The site on this target posed a mixed chemical problem: exposed aromatic and aliphatic side chains lay beside charged residues and a loop with accessible backbone groups. A binder had to cover the greasy parts while leaving the polar ones either partnered or open to water. The target was an HTH araC/xylS-type domain-containing protein from Spirosoma telluris, possibly just one domain of it.

Target sequence: MLSTALNEGLGQHFFDYINRHRIEEAKRLFRQSTDAKLTVLEVLYQVGFNSKSSFNTLFRKYTGQTPTDYKNQTKPV

The starting design was a 90-residue minibinder that faced the site with its first two helices.

Starting sequence: MEPSLEEVERLIIAAARNFLENALRAAKLRKERGDPKKAIEYYLREVRRQFRALKDFARRVFGKDSSGVIRAIDSIMDEAERRIRRVLNS

Every structure here was computed, and every verdict on binding is a prediction from a modelled interface, not a measurement. Each mutant carried one edit to the binder and was compared with the incumbent, the best design up to that point.

The first edit, R10E in helix 1, was predicted to be neutral. Neither the arginine nor the glutamate kept steady contact with the target, which probably explains why a full charge reversal mattered so little. The starting design remained the incumbent.

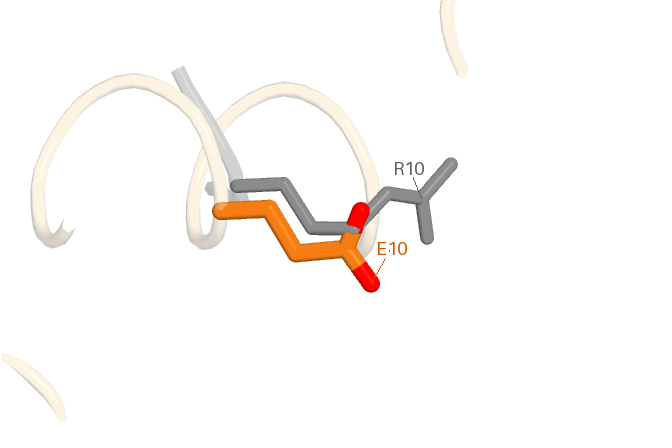
R10E, with no target residue near enough to draw; in close-ups the old side chain is gray, the new one orange and target residues blue. The close-ups each come from a single predicted structure, whose polar contacts are dashed; the description keeps to bonds found in a majority of the models.

N18Q, also in helix 1, was computed to be unfavorable. The asparagine had hydrogen bonded to target N50 and to the backbone of target G48, and the mutant could not be placed reliably on the target. Glutamine carries the same amide one carbon farther out, so it may have overshot those partners. Hydrogen bonds depend on distance and angle as well as on having the right group.

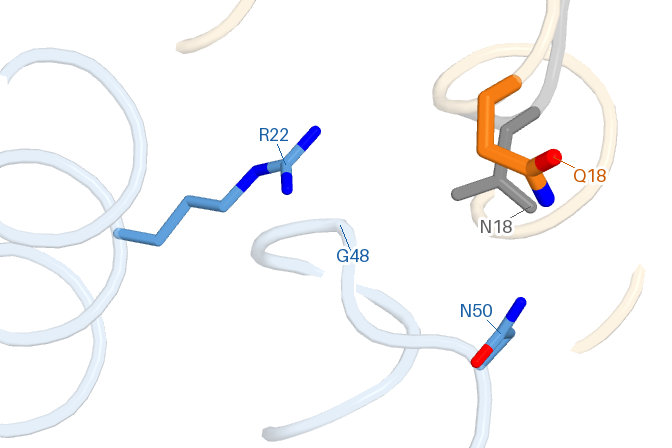
N18Q, shown with target R22, G48 and N50.

With N22E, one helical turn along, the modelled interface deteriorated sharply. Binder N22 had rested against target Y45 and G48, with hydrogen bonds to target N50 and the backbone of G48 and F49. No trustworthy binding arrangement emerged for the mutant. Glutamate is longer, negatively charged and unable to donate a hydrogen bond in its usual state, any of which could have suited this close approach poorly.

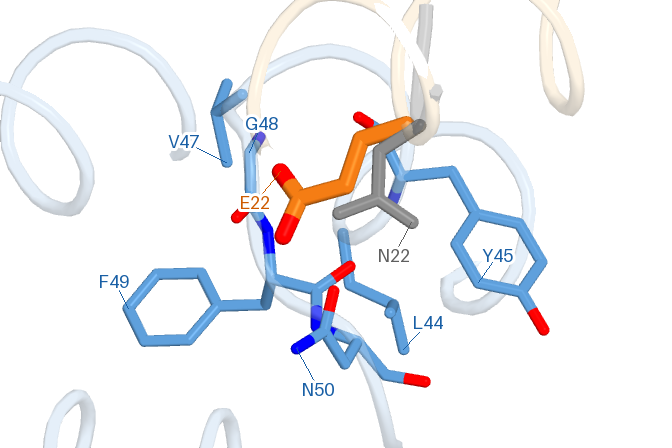
N22E laid onto the earlier design's pose, with target L44, Y45, V47, G48, F49 and N50.

I12T scored below the incumbent. In helix 1, the isoleucine had leaned on the ring of target F14; with threonine, the binder's placement became uncertain. Both side chains branch at the beta carbon, but threonine is smaller and bears a hydroxyl, so it likely gave the ring less nonpolar cover.

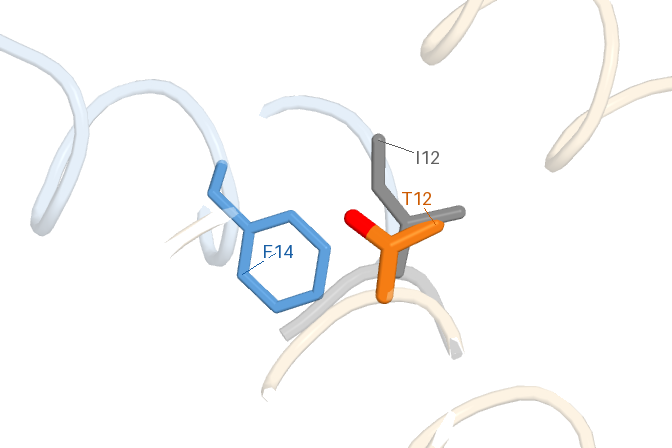
I12T beside target F14.

The edit F19I was predicted to be strongly deleterious. This helix 1 phenylalanine had lain against target V47 and G48, and the mutant's mode of binding was left unresolved. Glycine has no side chain, so a flat ring can settle close to its backbone. Isoleucine, though also hydrophobic, probably lacked the reach and shape to do so.

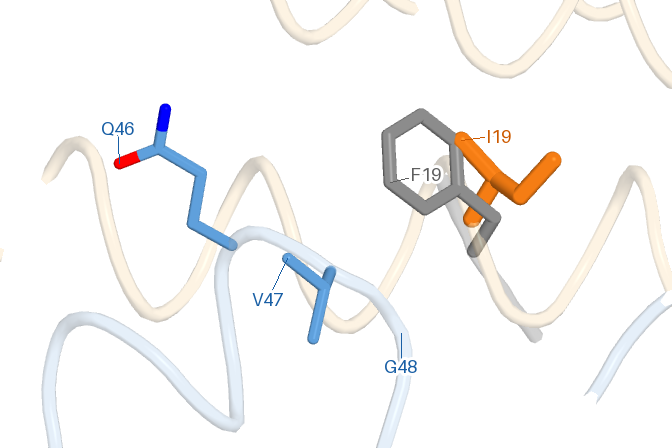
F19I laid onto the earlier design's pose, with target Q46, V47 and G48.

L29V was expected to reduce affinity substantially. Near the end of helix 1, the leucine had fitted against target L41, E42 and Y45, whereas the valine mutant gave no dependable model of the complex. Valine is shorter and less comfortable in a helix, and it may have left this patch poorly filled.

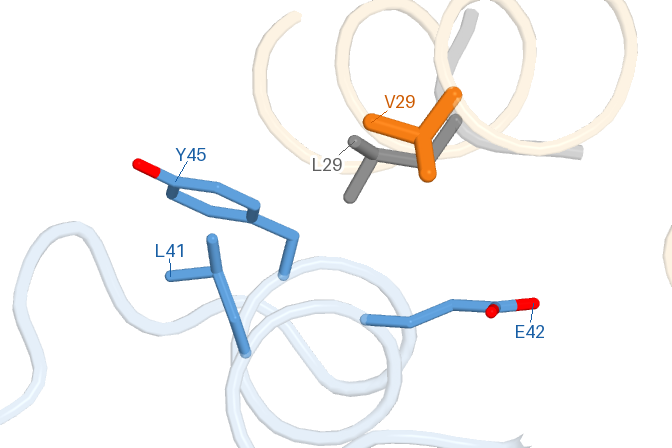
L29V laid onto the earlier design's pose, with target L41, E42 and Y45.

Y42R, in helix 2, was predicted to be beneficial, and this mutant became the incumbent. Neither side chain held a steady contact with the target. Elsewhere, binder R30 settled against target E42, its salt-bridge partner, while binder R49 drew back from target E25. These shifts did not clearly explain the gain; an indirect effect on the binder's charge or helix packing was possible.

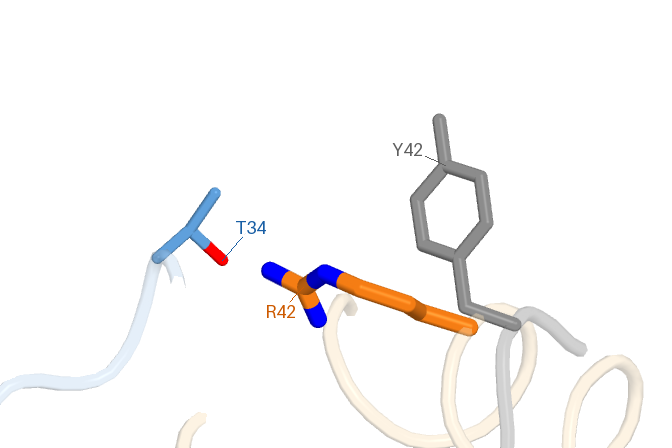
Y42R, shown with target T34.

On that new background, R30L was computed to be highly unfavorable. The helix 1 arginine had both lain against target E42 and formed a salt bridge with it, and without it the model could not settle on a placement. Leucine offers a carboxylate neither opposite charge nor hydrogen bonds, so the loss of that pairing was the likely cause.

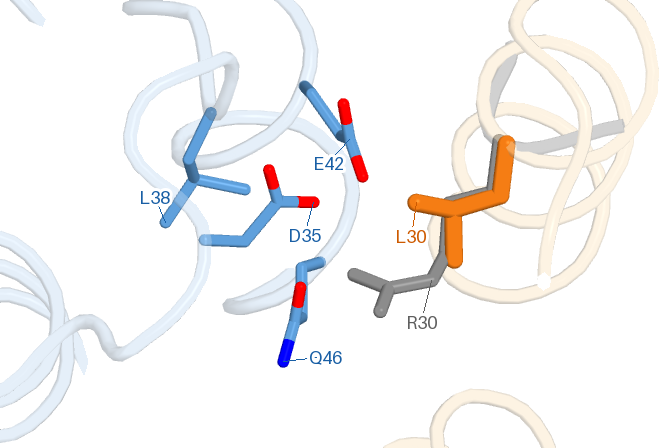
R30L laid onto the earlier design's pose, with target D35, L38, E42 and Q46.

L54M scored far below the incumbent. From helix 2, the leucine had nestled against target F14 and I18; the methionine mutant's fit to the target was unclear. Methionine has a similar volume but is unbranched and more flexible, which suggests that this patch depended on leucine's compact shape as well as its hydrophobicity.

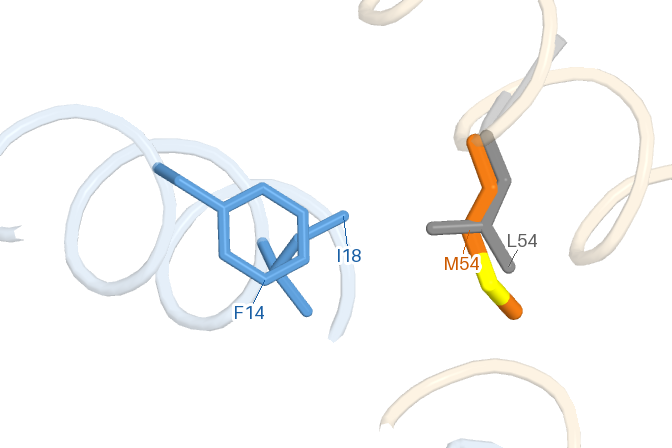
L54M beside target F14 and I18.

With Q50L, also in helix 2, the modelled interface improved greatly. The glutamine had made a hydrogen bond to target H21, whereas the leucine lay among target H21, R22, E25 and V47. Even charged residues have nonpolar stems, and leucine plausibly covered these without the cost of stripping water from an amide.

The change spread to helix 1. Binder F19 gained contact with target I18 and R22, and binder R25 gained a hydrogen bond to target N50. Binder N22 lost its bonds to the backbone of target G48 and F49 and some close contact with N50, though it still hydrogen bonded to that residue. Q50L joined Y42R in the incumbent.

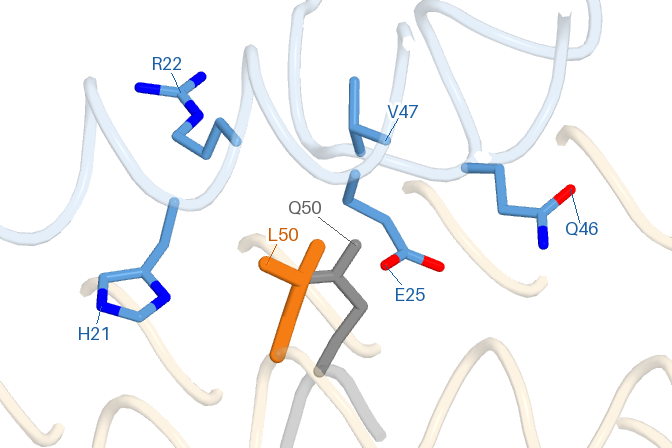
Q50L, shown with target H21, R22, E25, Q46 and V47.

R25K made no appreciable difference to the prediction and was not kept. Like the arginine, the lysine reached from helix 1 to lie along target Y45, but it lacked the hydrogen bond to target N50. That bond therefore seemed dispensable when a long, flexible, positive side chain still covered the ring.

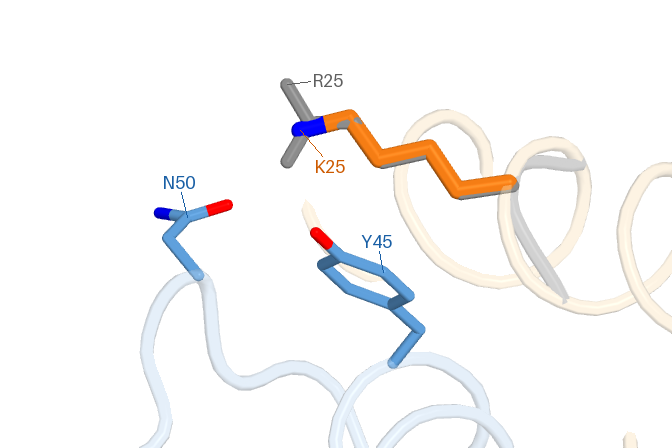
R25K beside target Y45 and N50.

For N22H, the computed result was very unfavorable. In the incumbent, the asparagine still touched target Y45 and G48 and hydrogen bonded to target N50, while the histidine mutant could not be positioned with any certainty. Histidine can donate and accept hydrogen bonds, but its ring is bulkier. Together with N22E, this suggested a space too tight for side chains much larger than asparagine.

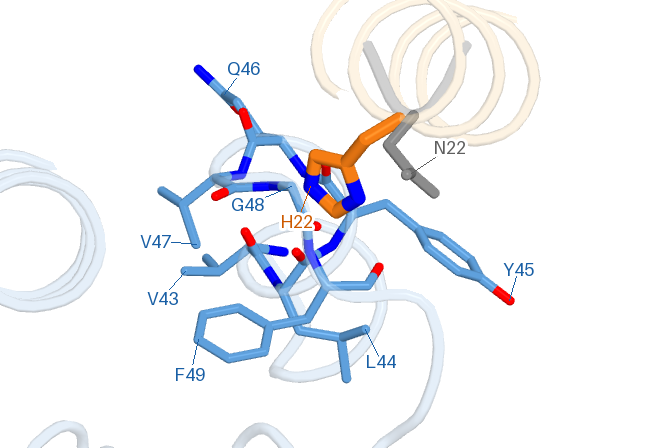
N22H laid onto the earlier design's pose, with target V43, L44, Y45, Q46, V47, G48 and F49.

R25Y was expected to reduce affinity markedly. The tyrosine kept contact with target Y45 but lost the bond to target N50, as lysine had done harmlessly. This time, however, binder L29 also parted from target L41, and binder R30 lost its contact and salt bridge with target E42. Binder N22 did regain a bond to the backbone of target G48. The rigid, uncharged ring may have displaced the end of helix 1 from its partners.

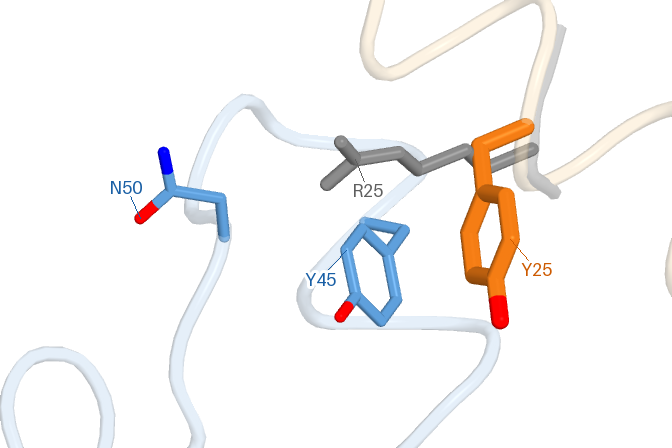
R25Y beside target Y45 and N50.

The modelled interface deteriorated badly with A23V in helix 1. The alanine had only grazed target Y45, whereas the valine pressed against target Q46. Binder N22 moved closer to target N50 and bonded to the backbone of target G48, but both it and binder R25 lost their hydrogen bonds to N50, and binder L50 lost touch with target R22. The added bulk probably nudged the binder out of its fit, so a new contact was no guarantee of a gain.

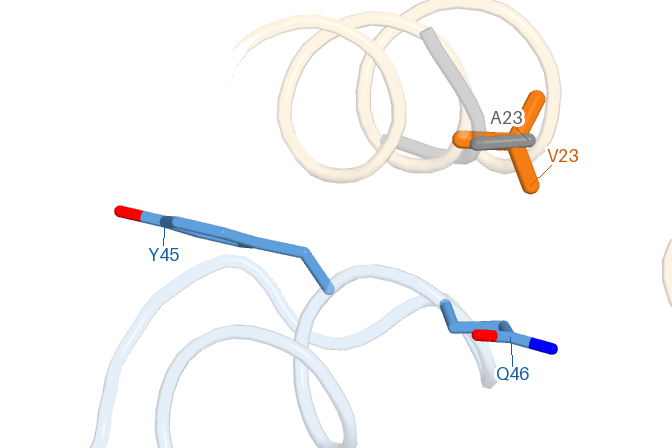
A23V, shown with target Y45 and Q46.

K38E, in helix 2, was predicted to be neutral. As at binder position 10, neither the positive nor the negative side chain engaged the target steadily, and the interface appeared indifferent to the swap. The incumbent kept its lysine.

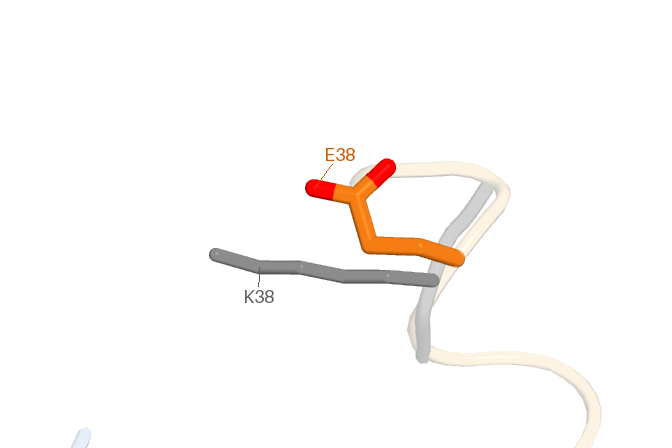
K38E, with no target residue near enough to draw.

V8L scored level with the incumbent and was set aside. Near the start of helix 1, the valine had touched target L10, and the longer leucine reached target F14 as well. Meanwhile, binder N22 and R25 lost their hydrogen bonds to target N50. The changes may have offset each other, or each may have mattered little.

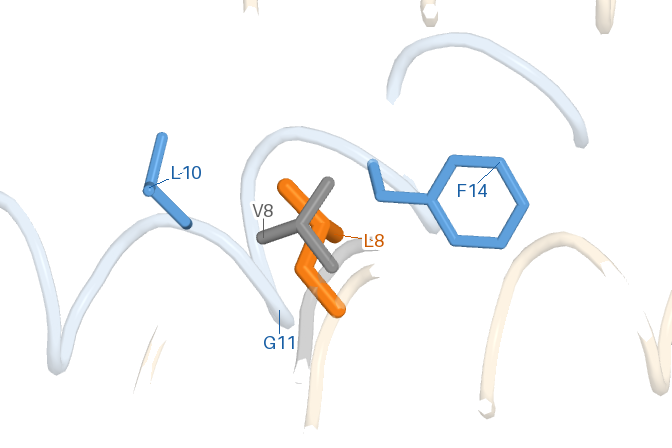
V8L, shown with target L10, G11 and F14.

The computed effect of V47L in helix 2 was negligible, so it was not adopted. The valine had no lasting contact with the target, and the leucine merely brushed target Q46. Binder S4 gained a hydrogen bond to target N7, binder L50 slipped off target H21, and binder N22 and R25 again lost their bonds to target N50. Because those bonds could vanish in neutral mutants, their loss alone was unlikely to explain A23V.

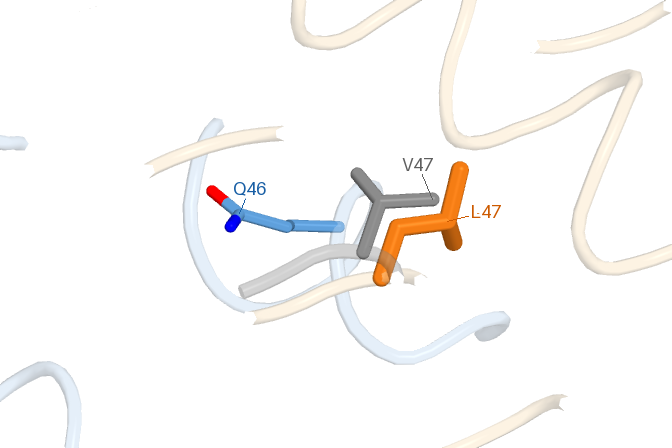
V47L beside target Q46.

A26H was predicted to be severely deleterious. The helix 1 alanine had sat directly against target Y45 and Q46, and the histidine mutant yielded no credible arrangement of the complex. A methyl group lets two helices approach closely, and an imidazole ring probably had no room between them.

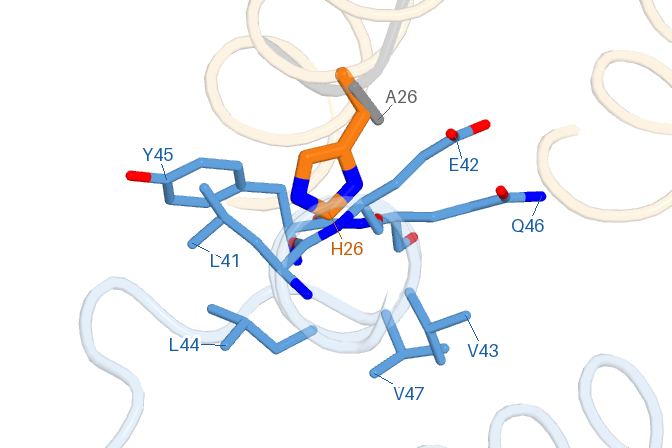
A26H laid onto the earlier design's pose, with target L41, E42, V43, L44, Y45, Q46 and V47.

The best design overall carried Y42R and Q50L. It scored far above the starting design, and its interface was predicted with confidence.

Final sequence: MEPSLEEVERLIIAAARNFLENALRAAKLRKERGDPKKAIERYLREVRRLFRALKDFARRVFGKDSSGVIRAIDSIMDEAERRIRRVLNS

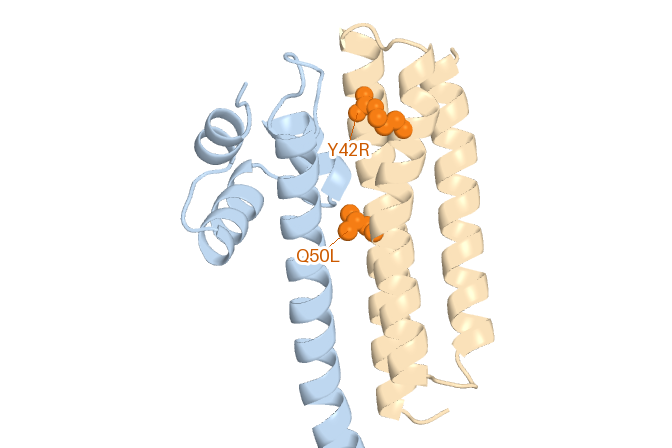
The final complex, with the target pale blue, the binder pale orange and the side chains that differ from the start as orange spheres.

Taken together, the predictions favored well-fitted nonpolar side chains across the site. Binder I12 and L54 covered target F14, L54 and F19 met target I18, and L29 sat against target L41, E42 and Y45. Smaller or differently shaped replacements scored lower at each of these binder positions. The largest computed gain came from leucine at binder position 50, among target H21, R22, E25 and V47. Binder L11, A15, F57 and V61 also lined the hydrophobic patch but were never varied.

For the polar parts, the models favored asparagine at binder positions 18 and 22, beside the target's G48 to N50 loop, and arginine at position 30 to pair with target E42, which the untested binder R33 also engaged. Binder position 25 accepted arginine or lysine along target Y45, and arginine was preferred to tyrosine at binder position 42 for reasons that stayed unclear.

The predictions argued against added bulk at binder positions 18, 22, 23 and 26, against tyrosine at 25, and against removing the charge at 30. Charge reversals at binder positions 10 and 38, and leucine at 8 or 47, were tolerated but offered no expected gain.